# Substitutions in a nanobody against a RelE/ParE family toxin

The target was a bacterial type II toxin-antitoxin system RelE/ParE family toxin.

Target sequence: MFYKVLYKKEAKKFIKKNKIYGIKFMKAFDEISKDKNKIFEYDIKKYIHKDYYDIFRMRIGDYRAIFRIIDTEIVILVFDIDSRGEIYKK

Starting nanobody, numbered sequentially along the chain: EVQLVESGGGLVQPGGSLRLSCAASRFPFWLHNMYWVRQAPGKGLEWVSEISHNGATTKYPDSVKGRFTISRDNAKNTLYLQMNSLRPEDTAVYYCAARFALNRPPPGSLGFDYRGQGTLVTVSS

In silico complex, binder last:
Amino acid sequence: MFYKVLYKKEAKKFIKKNKIYGIKFMKAFDEISKDKNKIFEYDIKKYIHKDYYDIFRMRIGDYRAIFRIIDTEIVILVFDIDSRGEIYKK
Amino acid sequence: EVQLVESGGGLVQPGGSLRLSCAASRFPFWLHNMYWVRQAPGKGLEWVSEISHNGATTKYPDSVKGRFTISRDNAKNTLYLQMNSLRPEDTAVYYCAARFALNRPPPGSLGFDYRGQGTLVTVSS
């Protein structure tokens, strides 16, 4: 069963602006969407949120993606991708 | 909010068996290593069992090895503990606990992301 990967506005902006790391993140989420066990091959930590316990942060190089795994909808929702300093300002 | 709800506790005679269950909700259960820990009356928290996120690895202290079996069903978001050959010293409140599988704590850590409210097991004649 494949998860659907959805990119929100800020993540789409990053992917267009930074082709190299945009592709790296898209490939990572595509692999995970097809085999969720691939998630254990990436540098992922929990992202603390007041209302949700299914939000995570993936690191590739100097960049971070904030995403949610919504098992009930079979969706990976990518909120934002940015550098370490910029992603925490939002 | 995250829920870990233990059940299956009760009164049992020495040598008897019980099966504990832990129902998990509102977090990605399949991304967590799961644990049973217990607290006997007037004592500290004691680790009882560990199972990896995919169920491939289980671990037990010598005090329960061979008598207790941990298992999980990721499709049902449920953790189990089969307890056989129960002894009076197994009397305790048993807690279900979770730790994110990509979190790499020092060996022997008892820091958990989530812990339930517990179920009482009493082993007595």

Every structure described here, and every gain, loss or lack of change in affinity, was computed rather than measured.

## The CDR1 and CDR3 loops

The first mutant combined W30F in the nanobody's CDR1 with R99Q in CDR3. W30 had rested against target K36, I39 and F40 and hydrogen-bonded to target D71, while R99 had no persistent contact. Predicted affinity fell sharply, and the starting sequence remained the working design. The mutant could not be placed reliably on the toxin. Phenylalanine is smaller than tryptophan and lacks its hydrogen-bonding NH, which may explain the loss, although R99Q could also have contributed.

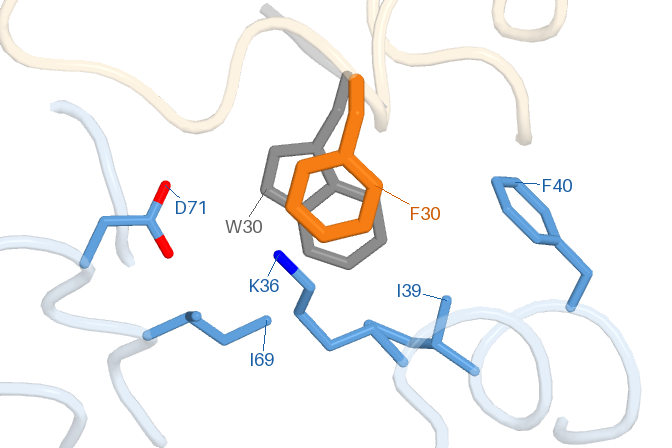
W30F beside target K36, I39, F40, I69 and D71, with the old side chain in gray, the new one in orange and target residues in blue. Dashes in these pictures mark polar contacts in a single prediction; the discussion ignores those that don't recur across predictions.

The next mutant paired H32Y in CDR1 with R104K in CDR3. H32 had touched and hydrogen-bonded to target K46, and R104 had no regular partner on the toxin. Predicted affinity rose, making this the working design. Y32 kept the hydrogen bond to K46, and K104 stayed out of steady contact. Nanobody Y114 gained a bond to the backbone of target Y53, while nanobody L102 left target I44 and nanobody D113 lost its salt bridge to target K46. The longer tyrosine may have adjusted the fit around K46, but neither substitution was tested alone.

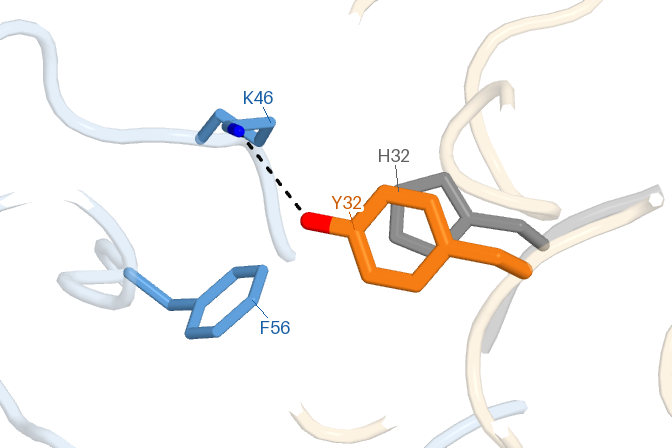
H32Y with target K46 and F56.

N103T changed a CDR3 residue that had no lasting contact with the toxin. The substitution was predicted to be beneficial and joined the working design. T103 made no lasting contact either, so the interface offered no direct explanation. Threonine's branched side chain might have favored a useful loop shape.

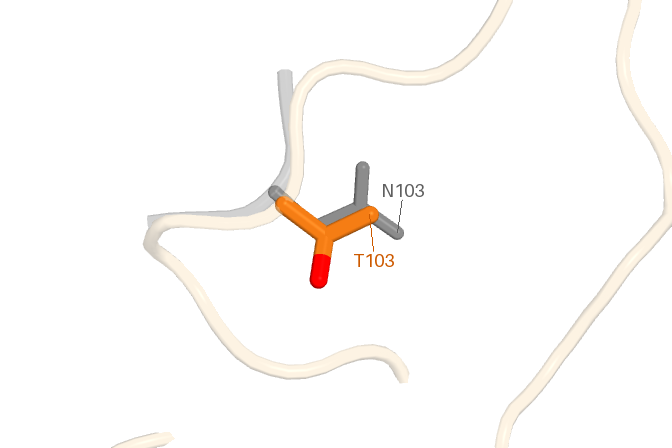
N103T, with no target residue near enough to be drawn.

## The target's strands and the region around D54

F27Y in CDR1 was combined with F100L in CDR3. F27 had touched target loop residue D54, and F100 had covered target strand residues I44, K45, K46 and F56. Predicted binding was much weaker, and both substitutions were dropped. Y27 had no consistent contact, and L100 reached only K46 and F56. Nanobody W30 and Y32 also lost their contacts with target F40 and F56, respectively. Leucine probably covered the strand surface less well than a broad ring, though this mutant could not separate the two changes.

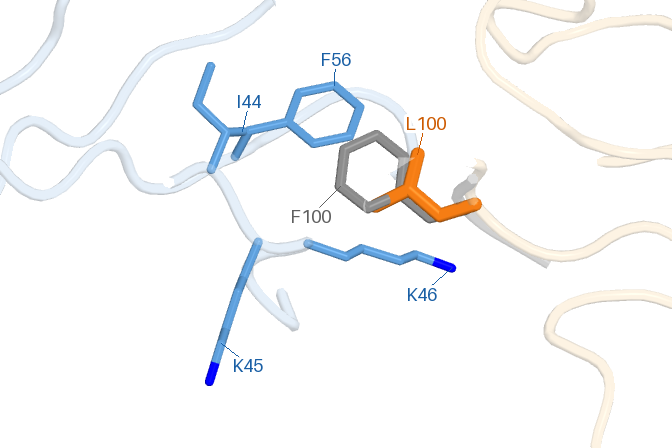
F100L with target I44, K45, K46 and F56.

P28L replaced a CDR1 proline that had lain against target D54 and F56. It was predicted to be roughly neutral, so the working design kept proline. L28 retained those contacts and extended to target I69 and D71. Nanobody L102 regained target I44, while nanobody Y32 lost target F56. Any benefit from the added packing may have been offset by placing a nonpolar group beside aspartates, which prefer water or polar partners.

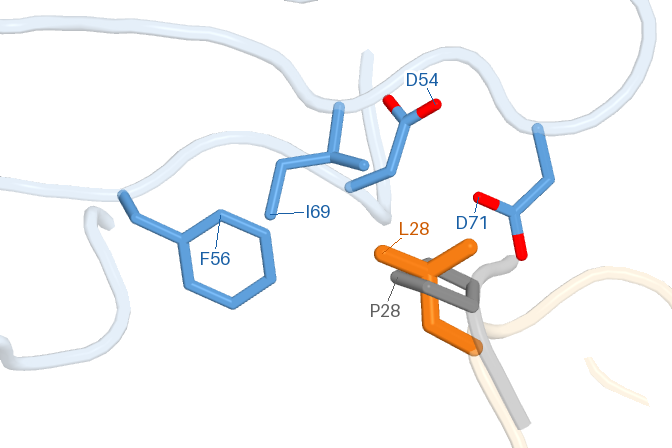
P28L among target D54, F56, I69 and D71.

## CDR1 near target I69 and D71

W30R exchanged the tryptophan that contacted target K36, I39, F40 and D71 for arginine. This was predicted to destabilize the complex severely and was not kept. No dependable bound arrangement emerged. Although arginine could in principle pair with D71, it was probably a poor replacement for a large ring against the hydrophobic I39 and F40, and it would have brought positive charge near K36.

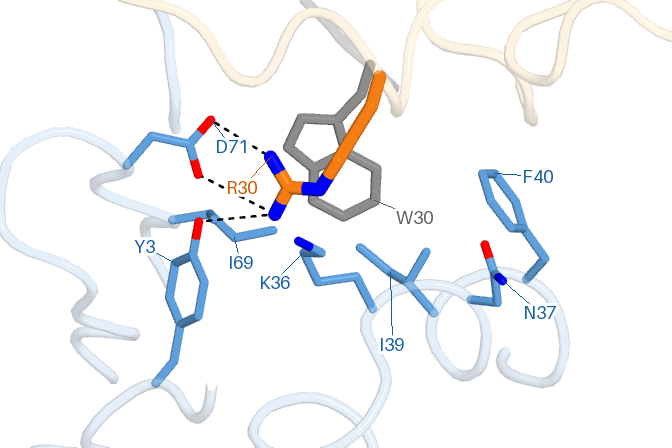
W30R with nearby target residues, including K36, I39, F40 and D71.

P28N placed a small amide where proline had touched target D54 and F56. Predicted affinity was higher, and the substitution was carried forward. N28 hydrogen-bonded through its backbone to target D54. It also bonded to target D71 and to the backbone of target I69, and both N28 and nanobody W30 now rested against I69. Leucine had reached the same neighbors without benefit, which suggested that satisfying their polar groups mattered more than filling the space.

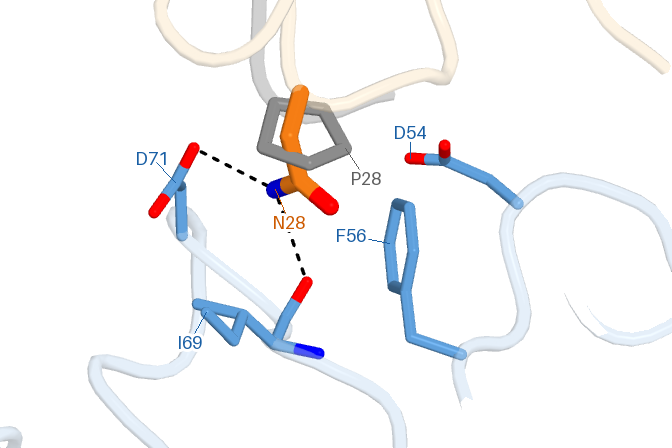
P28N among target D54, F56, I69 and D71.

## Around target K46 and F56

S52D in CDR2 was introduced together with F100L. S52 had no stable contact with the toxin, whereas F100 spanned target I44, K45, K46 and F56. Predicted affinity fell steeply, leaving the working design unchanged. D52 found no partner, and L100 lost I44, although nanobody L102 picked it up. Nanobody W30 separated from target F40, and the hydrogen bonds from nanobody Y32 to target K46 and from nanobody Y114 to the target D54 backbone disappeared. F100L was the likelier cause, given its location, but an effect of the new charge could not be excluded.

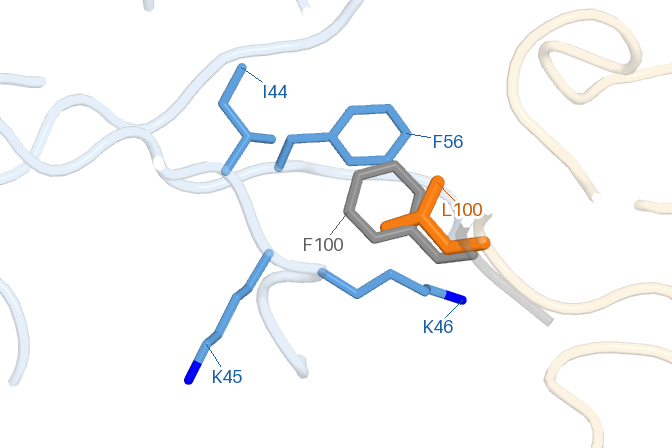
F100L in the mutant also carrying S52D, with target I44, K45, K46 and F56.

Another mutant joined L31R in CDR1 to Y114I in CDR3. L31 had nestled among target I39, F40 and F56, while Y114 had hydrogen-bonded to target K46 and the backbone of target D54. The pair was predicted to be strongly deleterious and was set aside. Its position on the toxin was too uncertain to assign contacts. Either change could have been responsible, since arginine brought charge to a hydrophobic patch and isoleucine removed a hydrogen-bonding hydroxyl.

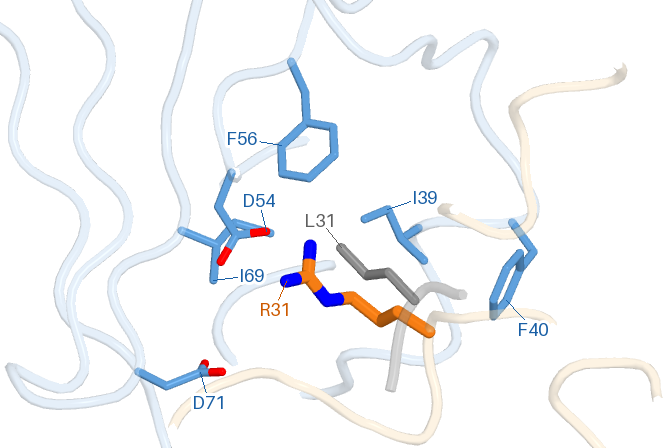
L31R with surrounding target residues, including I39, F40 and F56.

Y32L and the CDR3 substitution D113Y altered two neighbors of target K46. Y32 had touched and hydrogen-bonded to target K46 and D54, and D113 had leaned against K46. Predicted binding was far weaker than for the working design, and neither change was retained. Both new residues lacked steady contacts, and CDR1 appeared to shift. Nanobody R26 met target Y53, and nanobody F27 moved from target D54 to K46 and F56. Nanobody N28 lost its bond to target D54, and nanobody W30 lost target F40. Removing polar partners from around the lysine was a plausible cause, with each substitution's share unresolved.

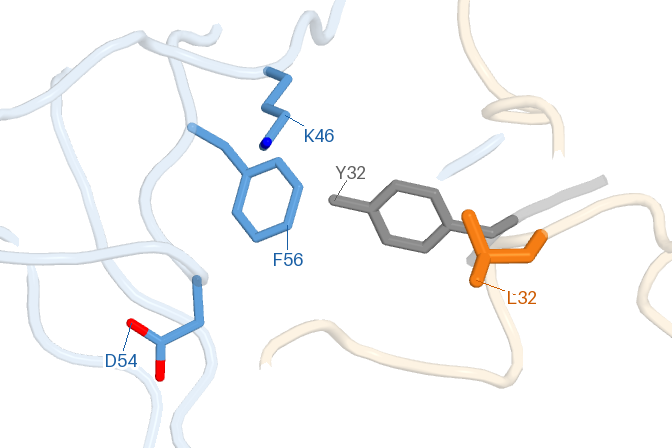
Y32L with target K46, D54 and F56.

## Across the target's helices and strands

N28M replaced the asparagine that hydrogen-bonded to target D54, I69 and D71. Predicted affinity was much lower, so N28 stayed. M28 kept the backbone bond to D54 and touched all of these residues, but the bonds to I69 and D71 were gone. Nanobody F27 and Y114 also lost their interactions with target D54, as did nanobody W30 with target I69. As with leucine, nonpolar bulk apparently could not supply what the amide offered.

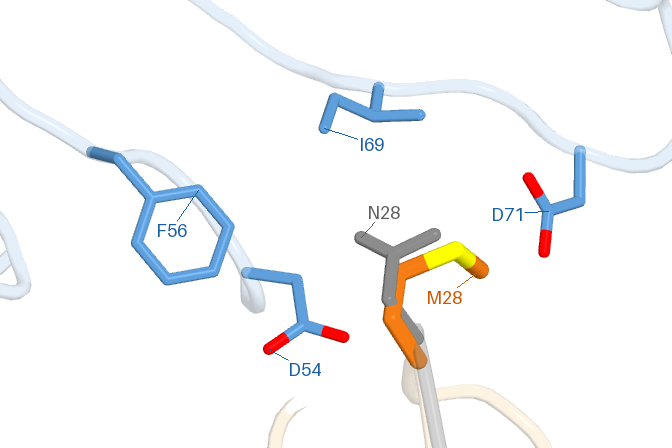
N28M among target D54, F56, I69 and D71.

F100M put a flexible side chain in place of the ring lying across target I44, K45, K46 and F56. It was predicted to destabilize the complex greatly and was discarded. M100 held only K46 and F56. Nanobody L102 reached target I44, but nanobody W30 lost target F40 and nanobody Y32 lost its bond to target K46. Hydrophobicity alone seemed insufficient here, and the flat ring may also have helped hold CDR1 in position.

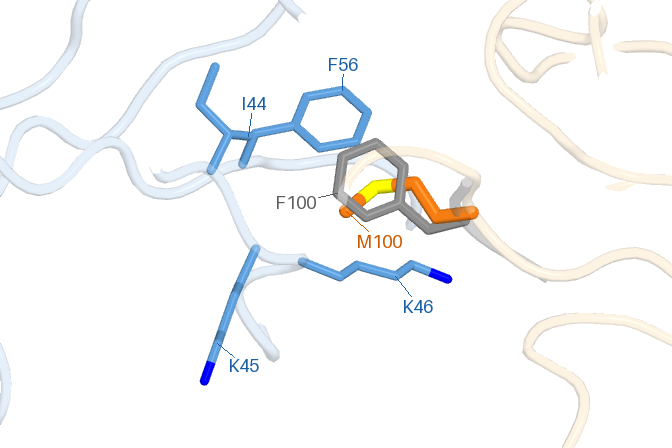
F100M with target I44, K45, K46 and F56.

W30Q changed the residue that now lay against target K36, I39, F40 and I69 and bonded to target D71. Predicted affinity fell, and the working design kept tryptophan. Q30 touched K36 and hydrogen-bonded to target N37, leaving the hydrophobic residues behind. Nanobody N28 traded its bond to D71 for bonds to target K36 and D54, and nanobody L31 lost target F56. The new polar interactions apparently did not make up for the missing ring.

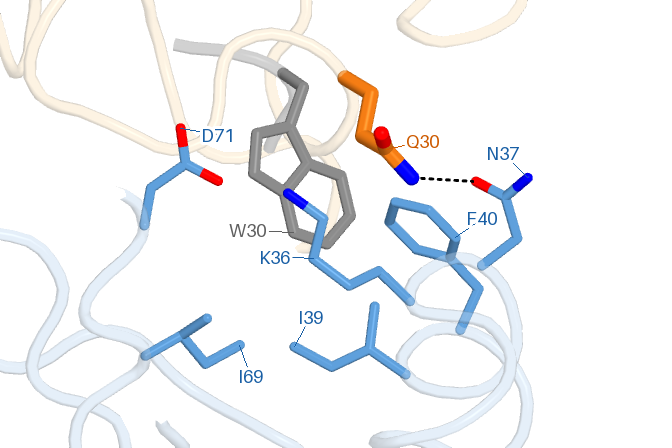
W30Q with target K36, N37, I39, F40, I69 and D71.

L31I and F100Y were made together. L31 had contacted target I39, F40 and F56, and F100 had contacted target I44, K45, K46 and F56. Predicted binding was much weaker, and neither substitution was adopted. Y100 preserved the phenylalanine's contacts and added a hydrogen bond to the I44 backbone, while I31 lost I39 and nanobody W30 lost target I69. These modest changes did not readily explain so large a fall. Isoleucine's different branching or the cost of burying a hydroxyl might have contributed.

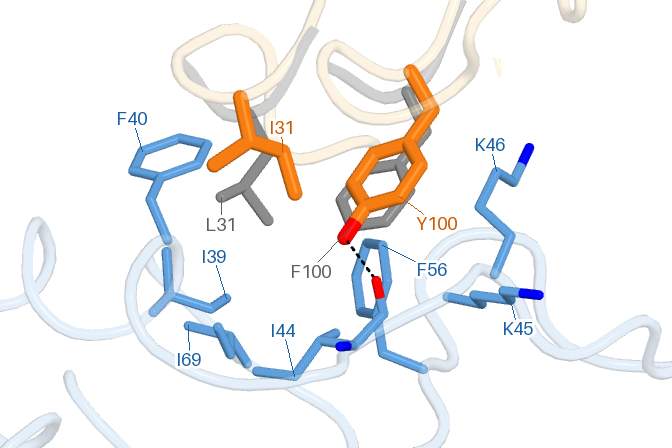
F100Y and L31I with target I39, F40, I44, K45, K46, F56 and I69.

F100L was also made alone, replacing the ring over target I44, K45, K46 and F56. It was predicted to be highly deleterious, so F100 remained. L100 touched only K45 and F56. As in the mutant with S52D, nanobody L102 gained target I44, while nanobody W30 lost target F40 and nanobody Y32 and Y114 lost their bonds to target K46 and D54, respectively. F100L was thus sufficient for a large predicted loss, supporting the inference that this surface favored an aromatic ring.

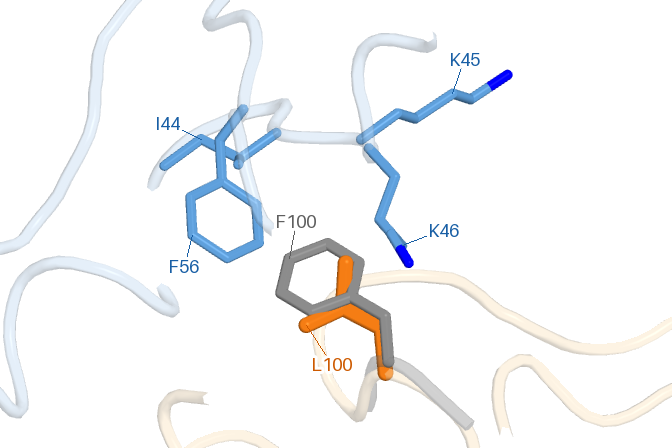
F100L alone, with target I44, K45, K46 and F56.

T103S removed a methyl group from a CDR3 residue with no sustained target contact. Predicted affinity was essentially unchanged, and threonine was kept. S103 likewise had no partner, although nanobody Y114 gained a hydrogen bond to target D54. Since serine did about as well, branching was unlikely to explain the earlier benefit of threonine. A small hydroxyl-bearing residue may simply have suited the loop.

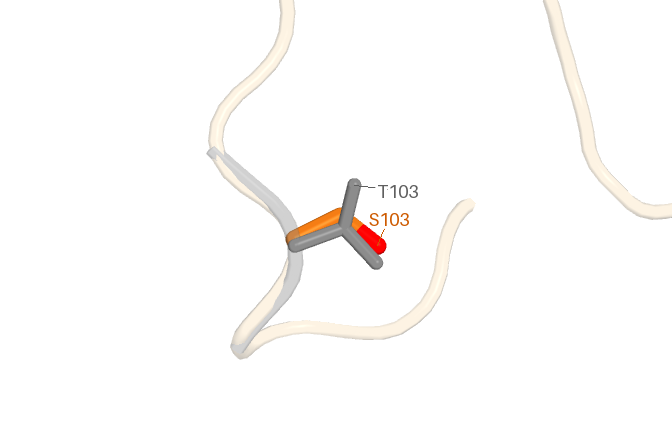
T103S, with no target residue near enough to be drawn.

## The interface as a whole

The best design carried P28N, H32Y, N103T and R104K. Its predicted affinity was far higher than that of the starting nanobody, and its interface was modelled with moderate confidence.

Final sequence: EVQLVESGGGLVQPGGSLRLSCAASRFNFWLYNMYWVRQAPGKGLEWVSEISHNGATTKYPDSVKGRFTISRDNAKNTLYLQMNSLRPEDTAVYYCAARFALTKPPPGSLGFDYRGQGTLVTVSS

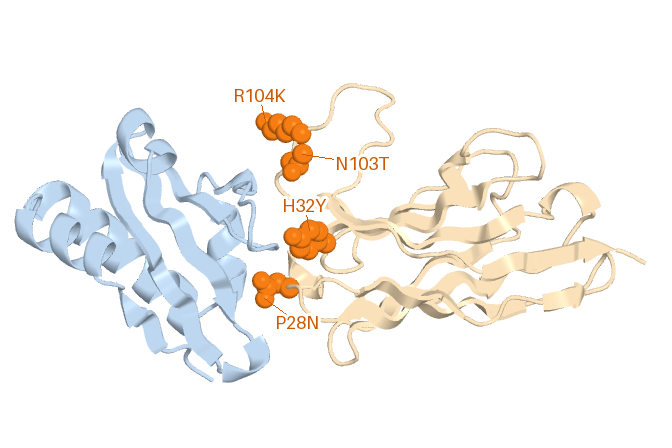
The final complex, with the target in pale blue, the nanobody in pale orange and the side chains that differ from the start as orange spheres.

The predictions favored a hydrophobic core built from nanobody W30 against the target's I39 and F40 helix, and nanobody F100 across target I44, K45, K46 and F56. Nanobody L31 bridged these surfaces. Around that core they favored hydrogen-bonding side chains: asparagine at nanobody position 28 for target D71 and the I69 backbone, and tyrosines at nanobody positions 32 and 114 for target K46 and D54. The evidence for positions 31, 32 and 114 was less direct, because they changed only in double mutants. Away from the contacts, threonine and serine served similarly at position 103.

The changes to avoid, according to the predictions, were replacing W30 with a charged or polar chain, replacing F100 with an aliphatic one, and exchanging the N28 amide for nonpolar bulk. Charge at position 31 was also suspect, and even the conservative pairing of L31I with F100Y was poorly tolerated.